Mutations at the interface between an antibody Fv and a RelE/StbE family toxin

The target was a bacterial mRNA interferase of the RelE/StbE family, the toxin of a type II toxin-antitoxin system. The site was a largely helical surface with adjoining strands, where aromatic side chains lay among charged and polar ones.

Target sequence: MTASFTLRFRKQYQKLSKHRQAKFDKQLAFLLSNLRHPSLRAKKYDEAQDIWQARVDDDYRFYFKIQGDLYILLSIIPHPK

Starting Fv sequences: VH: QVQLQESGPGLVKPSETLSLTCTVSGFSISDYLWHWVRQAPGKGLEWLGVILLDEIRNYNTPFTSRLTISVDTSKNQFSLKLSSVTAADTAVYYCARYLFMALDHWGQGTLVTVSS VL: EIVLTQSPDFQSVTPKEKVTITCRASQSVSYNLHWYQQKPDQSPKLLIKHADILESGIPSRFSGSGSGTDFTLTINSLEAEDAATYYCQQNFNNPWTFGQGTKLEIK

Co-folded model of the target and the binder:
Amino acid sequence: MTASFTLRFRKQYQKLSKHRQAKFDKQLAFLLSNLRHPSLRAKKYDEAQDIWQARVDDDYRFYFKIQGDLYILLSIIPHPK
Amino acid sequence: QVQLQESGPGLVKPSETLSLTCTVSGFSISDYLWHWVRQAPGKGLEWLGVILLDEIRNYNTPFTSRLTISVDTSKNQFSLKLSSVTAADTAVYYCARYLFMALDHWGQGTLVTVSS
Amino acid sequence: EIVLTQSPDFQSVTPKEKVTITCRASQSVSYNLHWYQQKPDQSPKLLIKHADILESGIPSRFSGSGSGTDFTLTINSLEAEDAATYYCQQNFNNPWTFGQGTKLEIK
Repeated sequence: MTASFTLRFRKQYQKLSKHRQAKFDKQLAFLLSNLRHPSLRAKKYDEAQDIWQARVDDDYRFYFKIQGDLYILLSIIPHPK
Repeated sequence: QVQLQESGPGLVKPSETLSLTCTVSGFSISDYLWHWVRQAPGKGLEWLGVILLDEIRNYNTPFTSRLTISVDTSKNQFSLKLSSVTAADTAVYYCARYLFMALDHWGQGTLVTVSS
Repeated sequence: EIVLTQSPDFQSVTPKEKVTITCRASQSVSYNLHWYQQKPDQSPKLLIKHADILESGIPSRFSGSGSGTDFTLTINSLEAEDAATYYCQQNFNNPWTFGQGTKLEIK
């Protein structure tokens, strides 16, 4: 599996603290290895558009699509409480 | 600041095991992905592999049977072992930190010479 | 594995000139291409990440562009301290690979 990033995702990622950037980098490594890794808590978020959600940490989530062997990272934003 | 320092023997005999340690200061080793890269004298850069704790290890294909990368979180260190070395393994060895798709911090490098 | 081919291999340049270095990938790497500078007897230093994002602390005379298979590093007004070898690197697929390097020397 490989990953690409939208312009929106790149901008959102750049605004994160270095600590949260590092947490996402670890989660992306898990995603590329195994979509079902427990730390990800990956699930379908929008069935109509086939958008997935996965966990960064308690406060942040990231959103992606799957096209064959490619993950397309769409956004990384705070999780609503 | 972040400092990475490679350490280990500078001379290794053919057929023996090359062993290096990268000591990390300024950050917890458990928070990042860590890489080894080498450079033969007068040549370009060659990626060796990556580690995330004891969960993820990926090695460059030619090295999968000879290379082991490991972590010691209590010492804030990660290590490289390359078995059955030859003169072709003579290189400067770098450890590096991965952040946001790139290697943003590199150690100074340590030359390892494989010679009788 | 993805092969990165840089051009030129070597260039002798005059200060204040614009310098362009290219990197061509054997298959698409999306935006997953990075540029490093290596001065003699030093470690590589990250310049540009993700094709066009300037690393913090790098002078603005450096810029990157491209996506897919064709990428460019530009130095808009070369300074003497920019004499170094430049490498592109992809991490779209394993194994991670580097270009062969482009050496810039000052005339």

All structures and binding effects described here were predicted by computation, and none was measured in a laboratory. Antibody residues are labelled heavy or light and numbered sequentially along each chain, and residues without a chain label belong to the target.

In the starting model, heavy CDR-H1 and CDR-H2 lay against the helix running through Ala22, Lys26 and Phe30, while CDR-H3 reached Phe5, Tyr13 and Asp25. The light chain met the N-terminal strand and Arg10. Each mutant was built on and compared with the working design, the best design up to that point.

Mutant 1. Heavy p.Met101Leu + light p.Ile53Asp replaced a CDR-H3 methionine that rested on Phe5 and a CDR-L2 isoleucine that lay against Arg10 and Gln14. Predicted binding was greatly reduced, and the pair was discarded. The complex could not be modelled reliably. A branched leucine may have fitted less well than flexible methionine, or the short aspartate may have sacrificed packing, but the two effects were not separated.

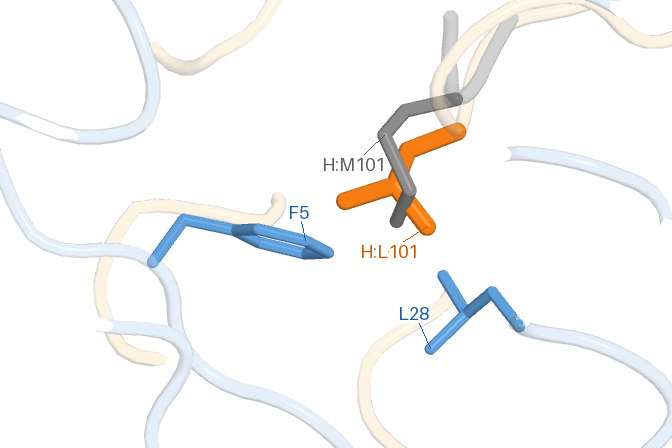
Heavy p.Met101Leu beside Phe5 and Leu28, with the old side chain in gray, the new one in orange and target residues in blue. Throughout, dashed lines are the polar contacts of just the one model drawn; the text goes by what most predictions agree on, which may be fewer bonds.

Mutant 2. Heavy p.Leu99Arg + light p.Tyr31Trp + light p.Asn32Lys altered CDR-H3 and CDR-L1. Heavy Leu99 had contacted Gln21 and Ala22, light Tyr31 had grazed Arg10, and light Asn32 had hydrogen-bonded to the Ala3 backbone. The combination sharply reduced predicted binding and was dropped. No dependable binding arrangement emerged, possibly because it brought extra bulk and positive charge to an already basic surface.

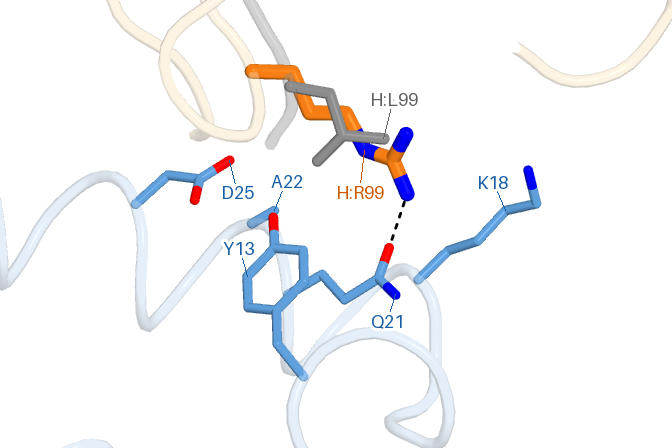
Heavy p.Leu99Arg with target Tyr13, Lys18, Gln21, Ala22 and Asp25.

Mutant 3. Heavy p.Asp31Ser removed a negative charge from CDR-H1, where the aspartate only brushed Ala22 and Lys26. Predicted binding was essentially unchanged, so the working design stood. Serine made the same marginal contacts, suggesting that the charge had contributed little despite the nearby lysine.

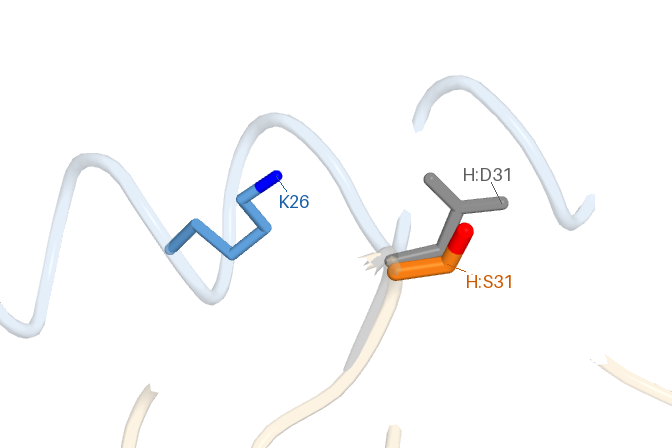
Heavy p.Asp31Ser near target Lys26.

Mutant 4. Heavy p.Leu99Tyr + light p.Asp52Phe put aromatic rings in place of the leucine against Gln21 and Ala22 and the CDR-L2 aspartate that formed a salt bridge with Arg10. A large reduction in predicted binding followed, and neither mutation was kept. The model was too uncertain to assign contacts. Phenylalanine could not have maintained the salt bridge, a plausible cost, although crowding by the tyrosine may also have mattered.

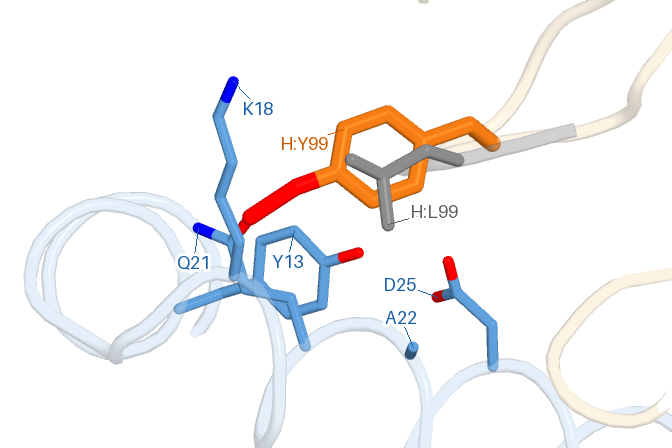
Heavy p.Leu99Tyr with target Tyr13, Lys18, Gln21, Ala22 and Asp25.

Mutant 5. Heavy p.Leu99Ile exchanged the same leucine, on Gln21 and Ala22, for its beta-branched isomer. This left predicted binding about the same, and leucine was retained. Isoleucine lay against Lys18 and Gln21, so a similarly sized aliphatic group apparently traded one contact for another of comparable value.

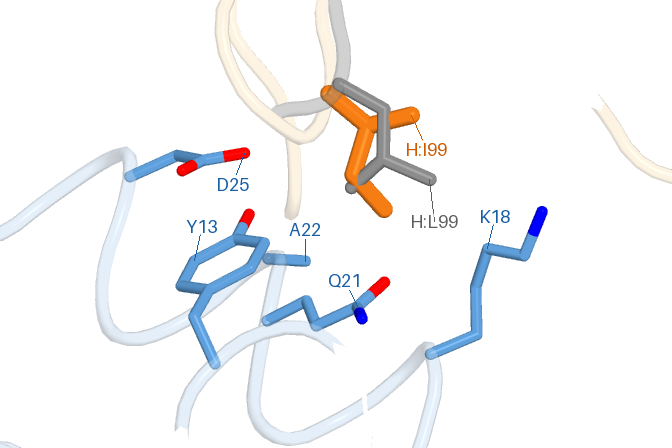
Heavy p.Leu99Ile with target Tyr13, Lys18, Gln21, Ala22 and Asp25.

Mutant 6. Heavy p.Phe100Met changed a CDR-H3 residue that pressed against Tyr13 and Gln14 and made backbone hydrogen bonds to Tyr13 and Asp25. Predicted binding was effectively unchanged, and the mutation was not adopted. Methionine preserved those interactions and also reached Gln21, while light Asn32 and light Phe92 gained packing with Phe5 and Ala3, respectively. Backbone bonds do not require a ring, which may explain why another large hydrophobic residue sufficed.

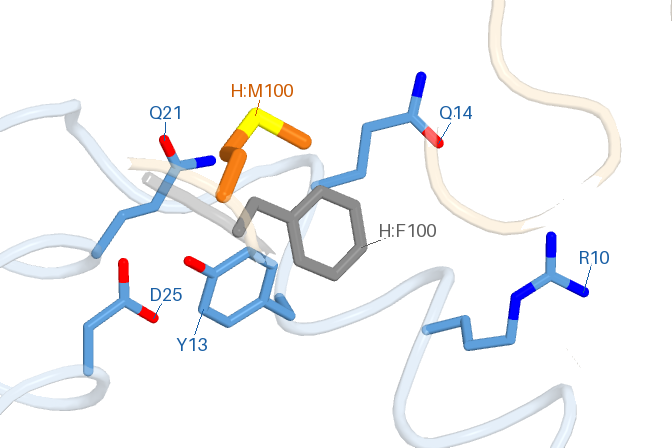
Heavy p.Phe100Met among target Arg10, Tyr13, Gln14, Gln21 and Asp25.

Mutant 7. Heavy p.Leu99Asp + light p.Asn93Met replaced the leucine on Gln21 and Ala22 together with a CDR-L3 asparagine that rested on Thr2. Predicted binding was strongly reduced, and the working design stayed as it was. The Fv could not be placed with confidence. A carboxylate near Asp25 may have exchanged nonpolar contact for repulsion, though a contribution from the methionine could not be excluded.

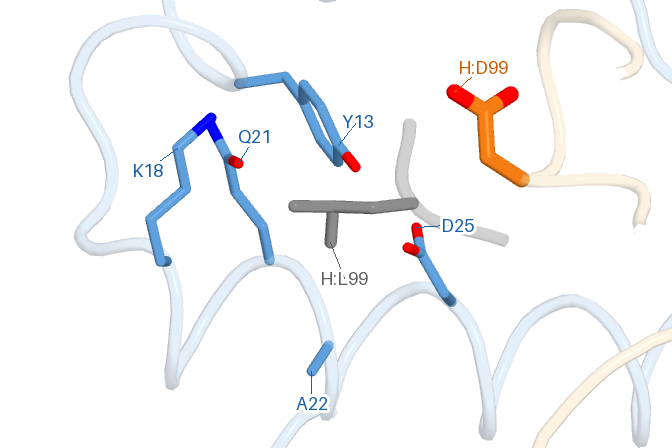
Heavy p.Leu99Asp with target Tyr13, Lys18, Gln21, Ala22 and Asp25.

Mutant 8. Heavy p.Glu55Gln neutralized a CDR-H2 glutamate that lay on Phe30 and hydrogen-bonded to His37. Predicted binding was improved, and this mutant became the working design. Glutamine made the same contacts, so these did not explain the gain. One possibility was that a neutral amide cost less than a carboxylate to shield from water beside the aromatic ring.

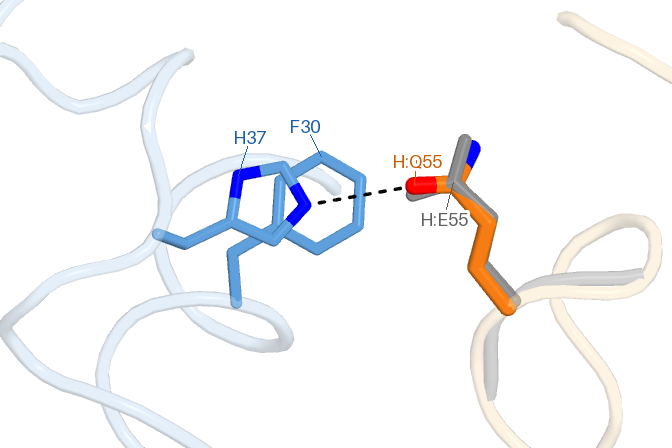
Heavy p.Glu55Gln beside target Phe30 and His37.

Mutant 9. Light p.Asn32Leu substituted a nonpolar side chain for the CDR-L1 amide bonded to the Ala3 backbone. The mutation greatly reduced predicted binding and was set aside. Leucine gave up the hydrogen bond and settled against Phe5. Across the interface, heavy Leu33 lost Asp25, and heavy Leu52 exchanged Lys26 and Phe30 for Ala29. With these neighboring residues, accommodating the leucine seemed to disturb the seating of the heavy chain.

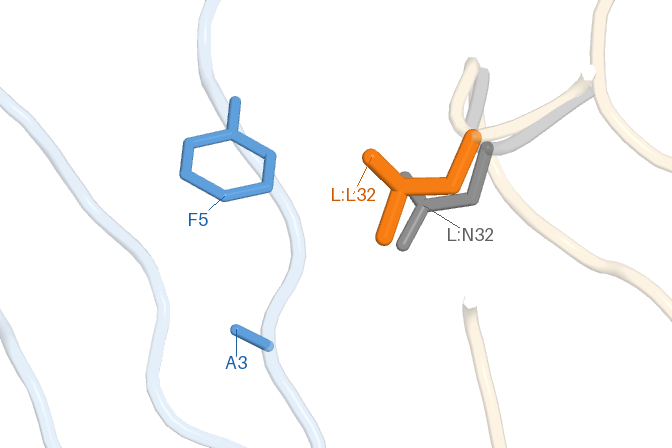
Light p.Asn32Leu beside target Ala3 and Phe5.

Mutant 10. Light p.Ser30Asp introduced a carboxylate in CDR-L1, where serine had made only glancing contact with Ser4. The result was improved predicted binding, and the aspartate was carried forward. It formed a hydrogen bond to Ser4, while the bond between light Asn32 and Ala3 disappeared from this model. The longer side chain, a good hydrogen-bond acceptor, probably engaged the strand more effectively.

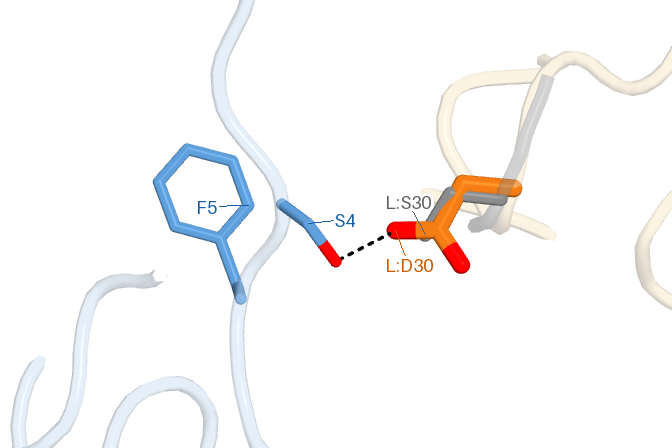
Light p.Ser30Asp near target Ser4 and Phe5.

Mutant 11. Heavy p.Tyr98Gln + light p.Tyr31Lys + light p.Ile53Glu replaced residues that, respectively, lay against Asp25, skimmed Arg10 and contacted Gln14. Together they improved predicted binding, and all entered the working design. Light Glu53 formed a salt bridge with Arg10 and both packed against and hydrogen-bonded to Gln14. Heavy Gln98 scarcely reached Asp25, and light Lys31 placed a like charge near Arg10. Heavy Phe100 gained contact with Phe5, Phe9 and Arg10, whereas heavy Leu33 lost Asp25 and Lys26 and heavy Leu99 lost Lys18. The glutamate's polar bonds and the added aromatic packing plausibly outweighed the costs, but no mutation was tested alone.

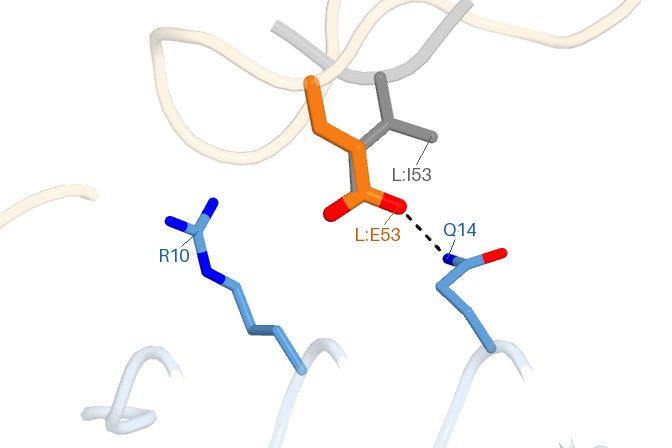
Light p.Ile53Glu beside target Arg10 and Gln14.

Mutant 12. Light p.His50Arg altered a CDR-L2 histidine that sat against Phe5 and Arg10 and made a backbone hydrogen bond to the latter. Predicted binding was markedly reduced, so histidine was kept. Arginine retained those contacts but brought its positive charge close to Arg10. Heavy Phe100 lost its packing with Arg10, as did light Glu53 with Gln14, although heavy Leu33 regained Asp25 and Lys26. Repulsion at a closely packed position was the likely cause.

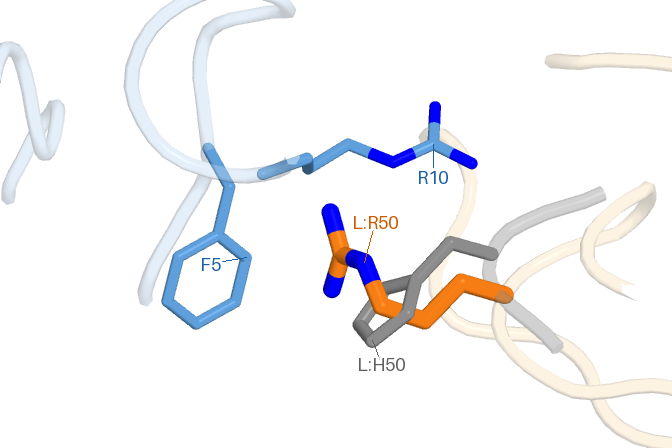
Light p.His50Arg beside target Phe5 and Arg10.

Mutant 13. Heavy p.Leu53Asn + heavy p.Gln55Glu changed a CDR-H2 leucine with no consistent target contact and the glutamine that by now touched only Phe30. No appreciable change in predicted binding resulted, and the pair was not retained. Heavy Asn53 grazed Lys26, and heavy Glu55 stayed on Phe30. Either the earlier advantage of glutamine depended on context or the asparagine offset its loss.

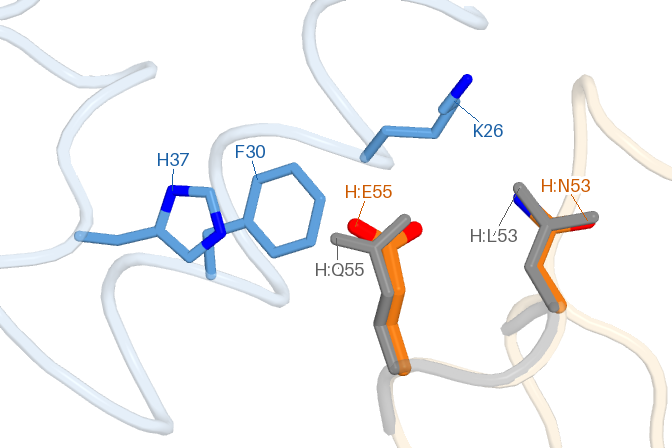
Heavy p.Leu53Asn + heavy p.Gln55Glu with target Lys26, Phe30 and His37.

Mutant 14. Heavy p.Gln55Glu + heavy p.Gln98Tyr + light p.Glu53Ile restored starting residues. Heavy Gln55 had rested on Phe30, heavy Gln98 had brushed Asp25, and light Glu53 had bonded to Arg10 and Gln14. Predicted binding was reduced, and the reversions were rejected. Heavy Glu55 added a bond to His37 and heavy Tyr98 packed against Asp25, but light Ile53 offered Arg10 only nonpolar contact. Heavy Phe100 lost Phe5 and Phe9, and heavy Met101 lost Leu28, while heavy Leu33 and heavy Leu99 recovered helix contacts. The polar bonds and CDR-H3 packing that were lost thus appeared to be worth more than the contacts regained.

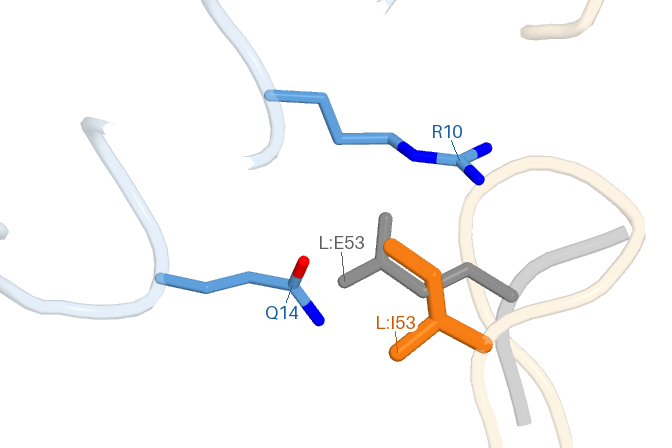
Light p.Glu53Ile beside target Arg10 and Gln14.

Mutant 15. Heavy p.Leu33Tyr + heavy p.Gln55Val + light p.Lys49Asn replaced a CDR-H1 leucine on Ala29, the glutamine on Phe30 and a framework lysine at the fringe of Arg10. With these mutations predicted binding was greatly reduced, and none was kept. Heavy Tyr33 lay against Asp25 and bonded to its backbone, heavy Val55 contacted Lys26 and Phe30, and light Asn49 had no persistent partner. Heavy Phe100 gained a backbone bond to Tyr13, but heavy Ser30 lost its bond to Lys26, and heavy Leu52 and heavy Ile56 both left Phe30. The bulkier tyrosine or branched valine may have displaced these loops.

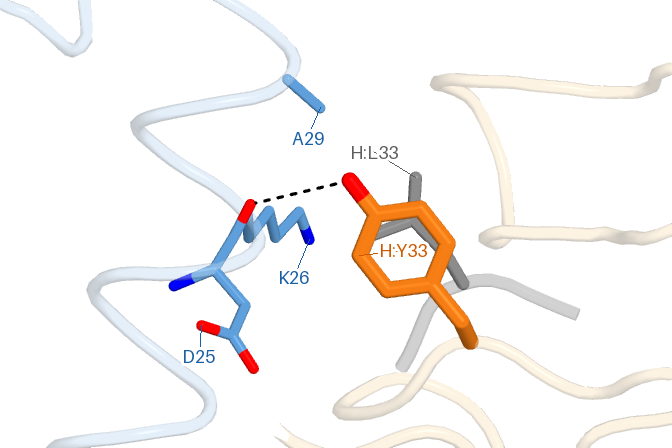
Heavy p.Leu33Tyr with target Asp25, Lys26 and Ala29.

Mutant 16. Light p.Asn93Ser shortened a CDR-L3 residue that at this stage touched Thr2 only lightly. Predicted binding remained about the same, and asparagine stayed. Serine made an equally faint contact, consistent with a peripheral position that accepted either small polar residue.

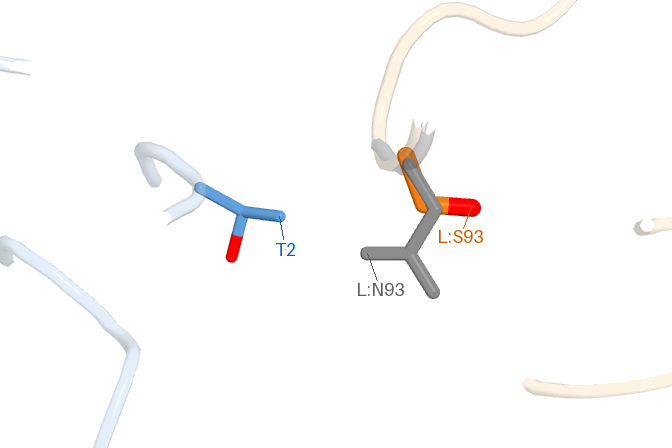
Light p.Asn93Ser near target Thr2.

Mutant 17. Light p.Asn32Leu + light p.Asn91Ser replaced the CDR-L1 asparagine, which was again bonded to the Ala3 backbone, and a CDR-L3 asparagine that grazed Thr2. Predicted binding was improved, and both mutations joined the working design. Light Leu32 rested on Phe5, while light Ser91 had no stable target contact. Light Asp30 gained packing with Ser4, and light Phe92 lost a backbone bond to Thr2. The heavy-chain losses of mutant 9 did not recur. The smaller serine may have made room for leucine, although the mutations adopted in between could equally have changed its setting.

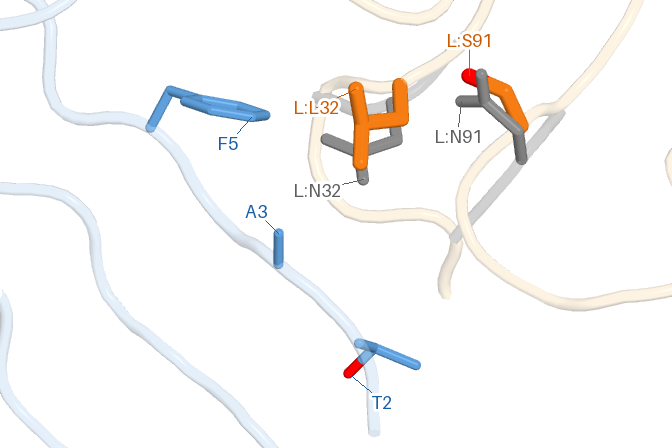
Light p.Asn32Leu + light p.Asn91Ser with target Thr2, Ala3 and Phe5.

Mutant 17 was the best design overall, with a confidently modelled interface and greatly improved predicted binding relative to the start. It carried heavy p.Glu55Gln + p.Tyr98Gln and light p.Ser30Asp + p.Tyr31Lys + p.Asn32Leu + p.Ile53Glu + p.Asn91Ser.

Final Fv sequences: VH: QVQLQESGPGLVKPSETLSLTCTVSGFSISDYLWHWVRQAPGKGLEWLGVILLDQIRNYNTPFTSRLTISVDTSKNQFSLKLSSVTAADTAVYYCARQLFMALDHWGQGTLVTVSS VL: EIVLTQSPDFQSVTPKEKVTITCRASQSVDKLLHWYQQKPDQSPKLLIKHADELESGIPSRFSGSGSGTDFTLTINSLEAEDAATYYCQQSFNNPWTFGQGTKLEIK

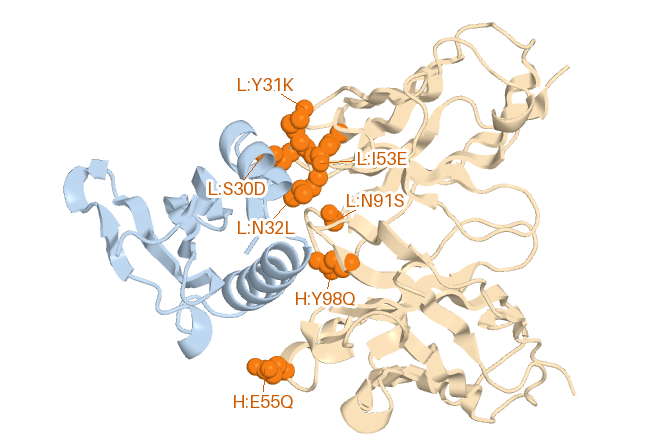
The whole final complex, with the target in pale blue, the Fv in pale orange and side chains that differ from the start as orange spheres.

The predictions favored a hydrophobic center flanked by matched polar groups. Large nonpolar side chains at heavy 100 and 101 covered Phe5, Phe9, Tyr13 and Leu28, with either phenylalanine or methionine accepted at heavy 100, whose backbone bonded to Asp25. Arg10 was best served by acidic residues at light 52 and 53, with glutamate at the latter also reaching Gln14, and by histidine at light 50. Along the strand, the models favored aspartate at light 30 for Ser4, and light Phe92 covered Thr2 and Leu70. Leucine at light 32 was favorable only in the later background that included light Ser91. At the other end, heavy Ser30 bonded to Lys26, aliphatic residues at heavy 33, 52 and 56 covered Ala29 and Phe30, and glutamine suited heavy 55.

The predictions disfavored arginine at light 50, although lysine at the more peripheral light 31 was tolerated near Arg10 alongside the added glutamate. They also disfavored changes that drew heavy Leu52 away from Phe30. An aliphatic residue was the safer choice at heavy 99, since every mutant with a charged or aromatic residue there had greatly reduced predicted binding, though each also carried other mutations.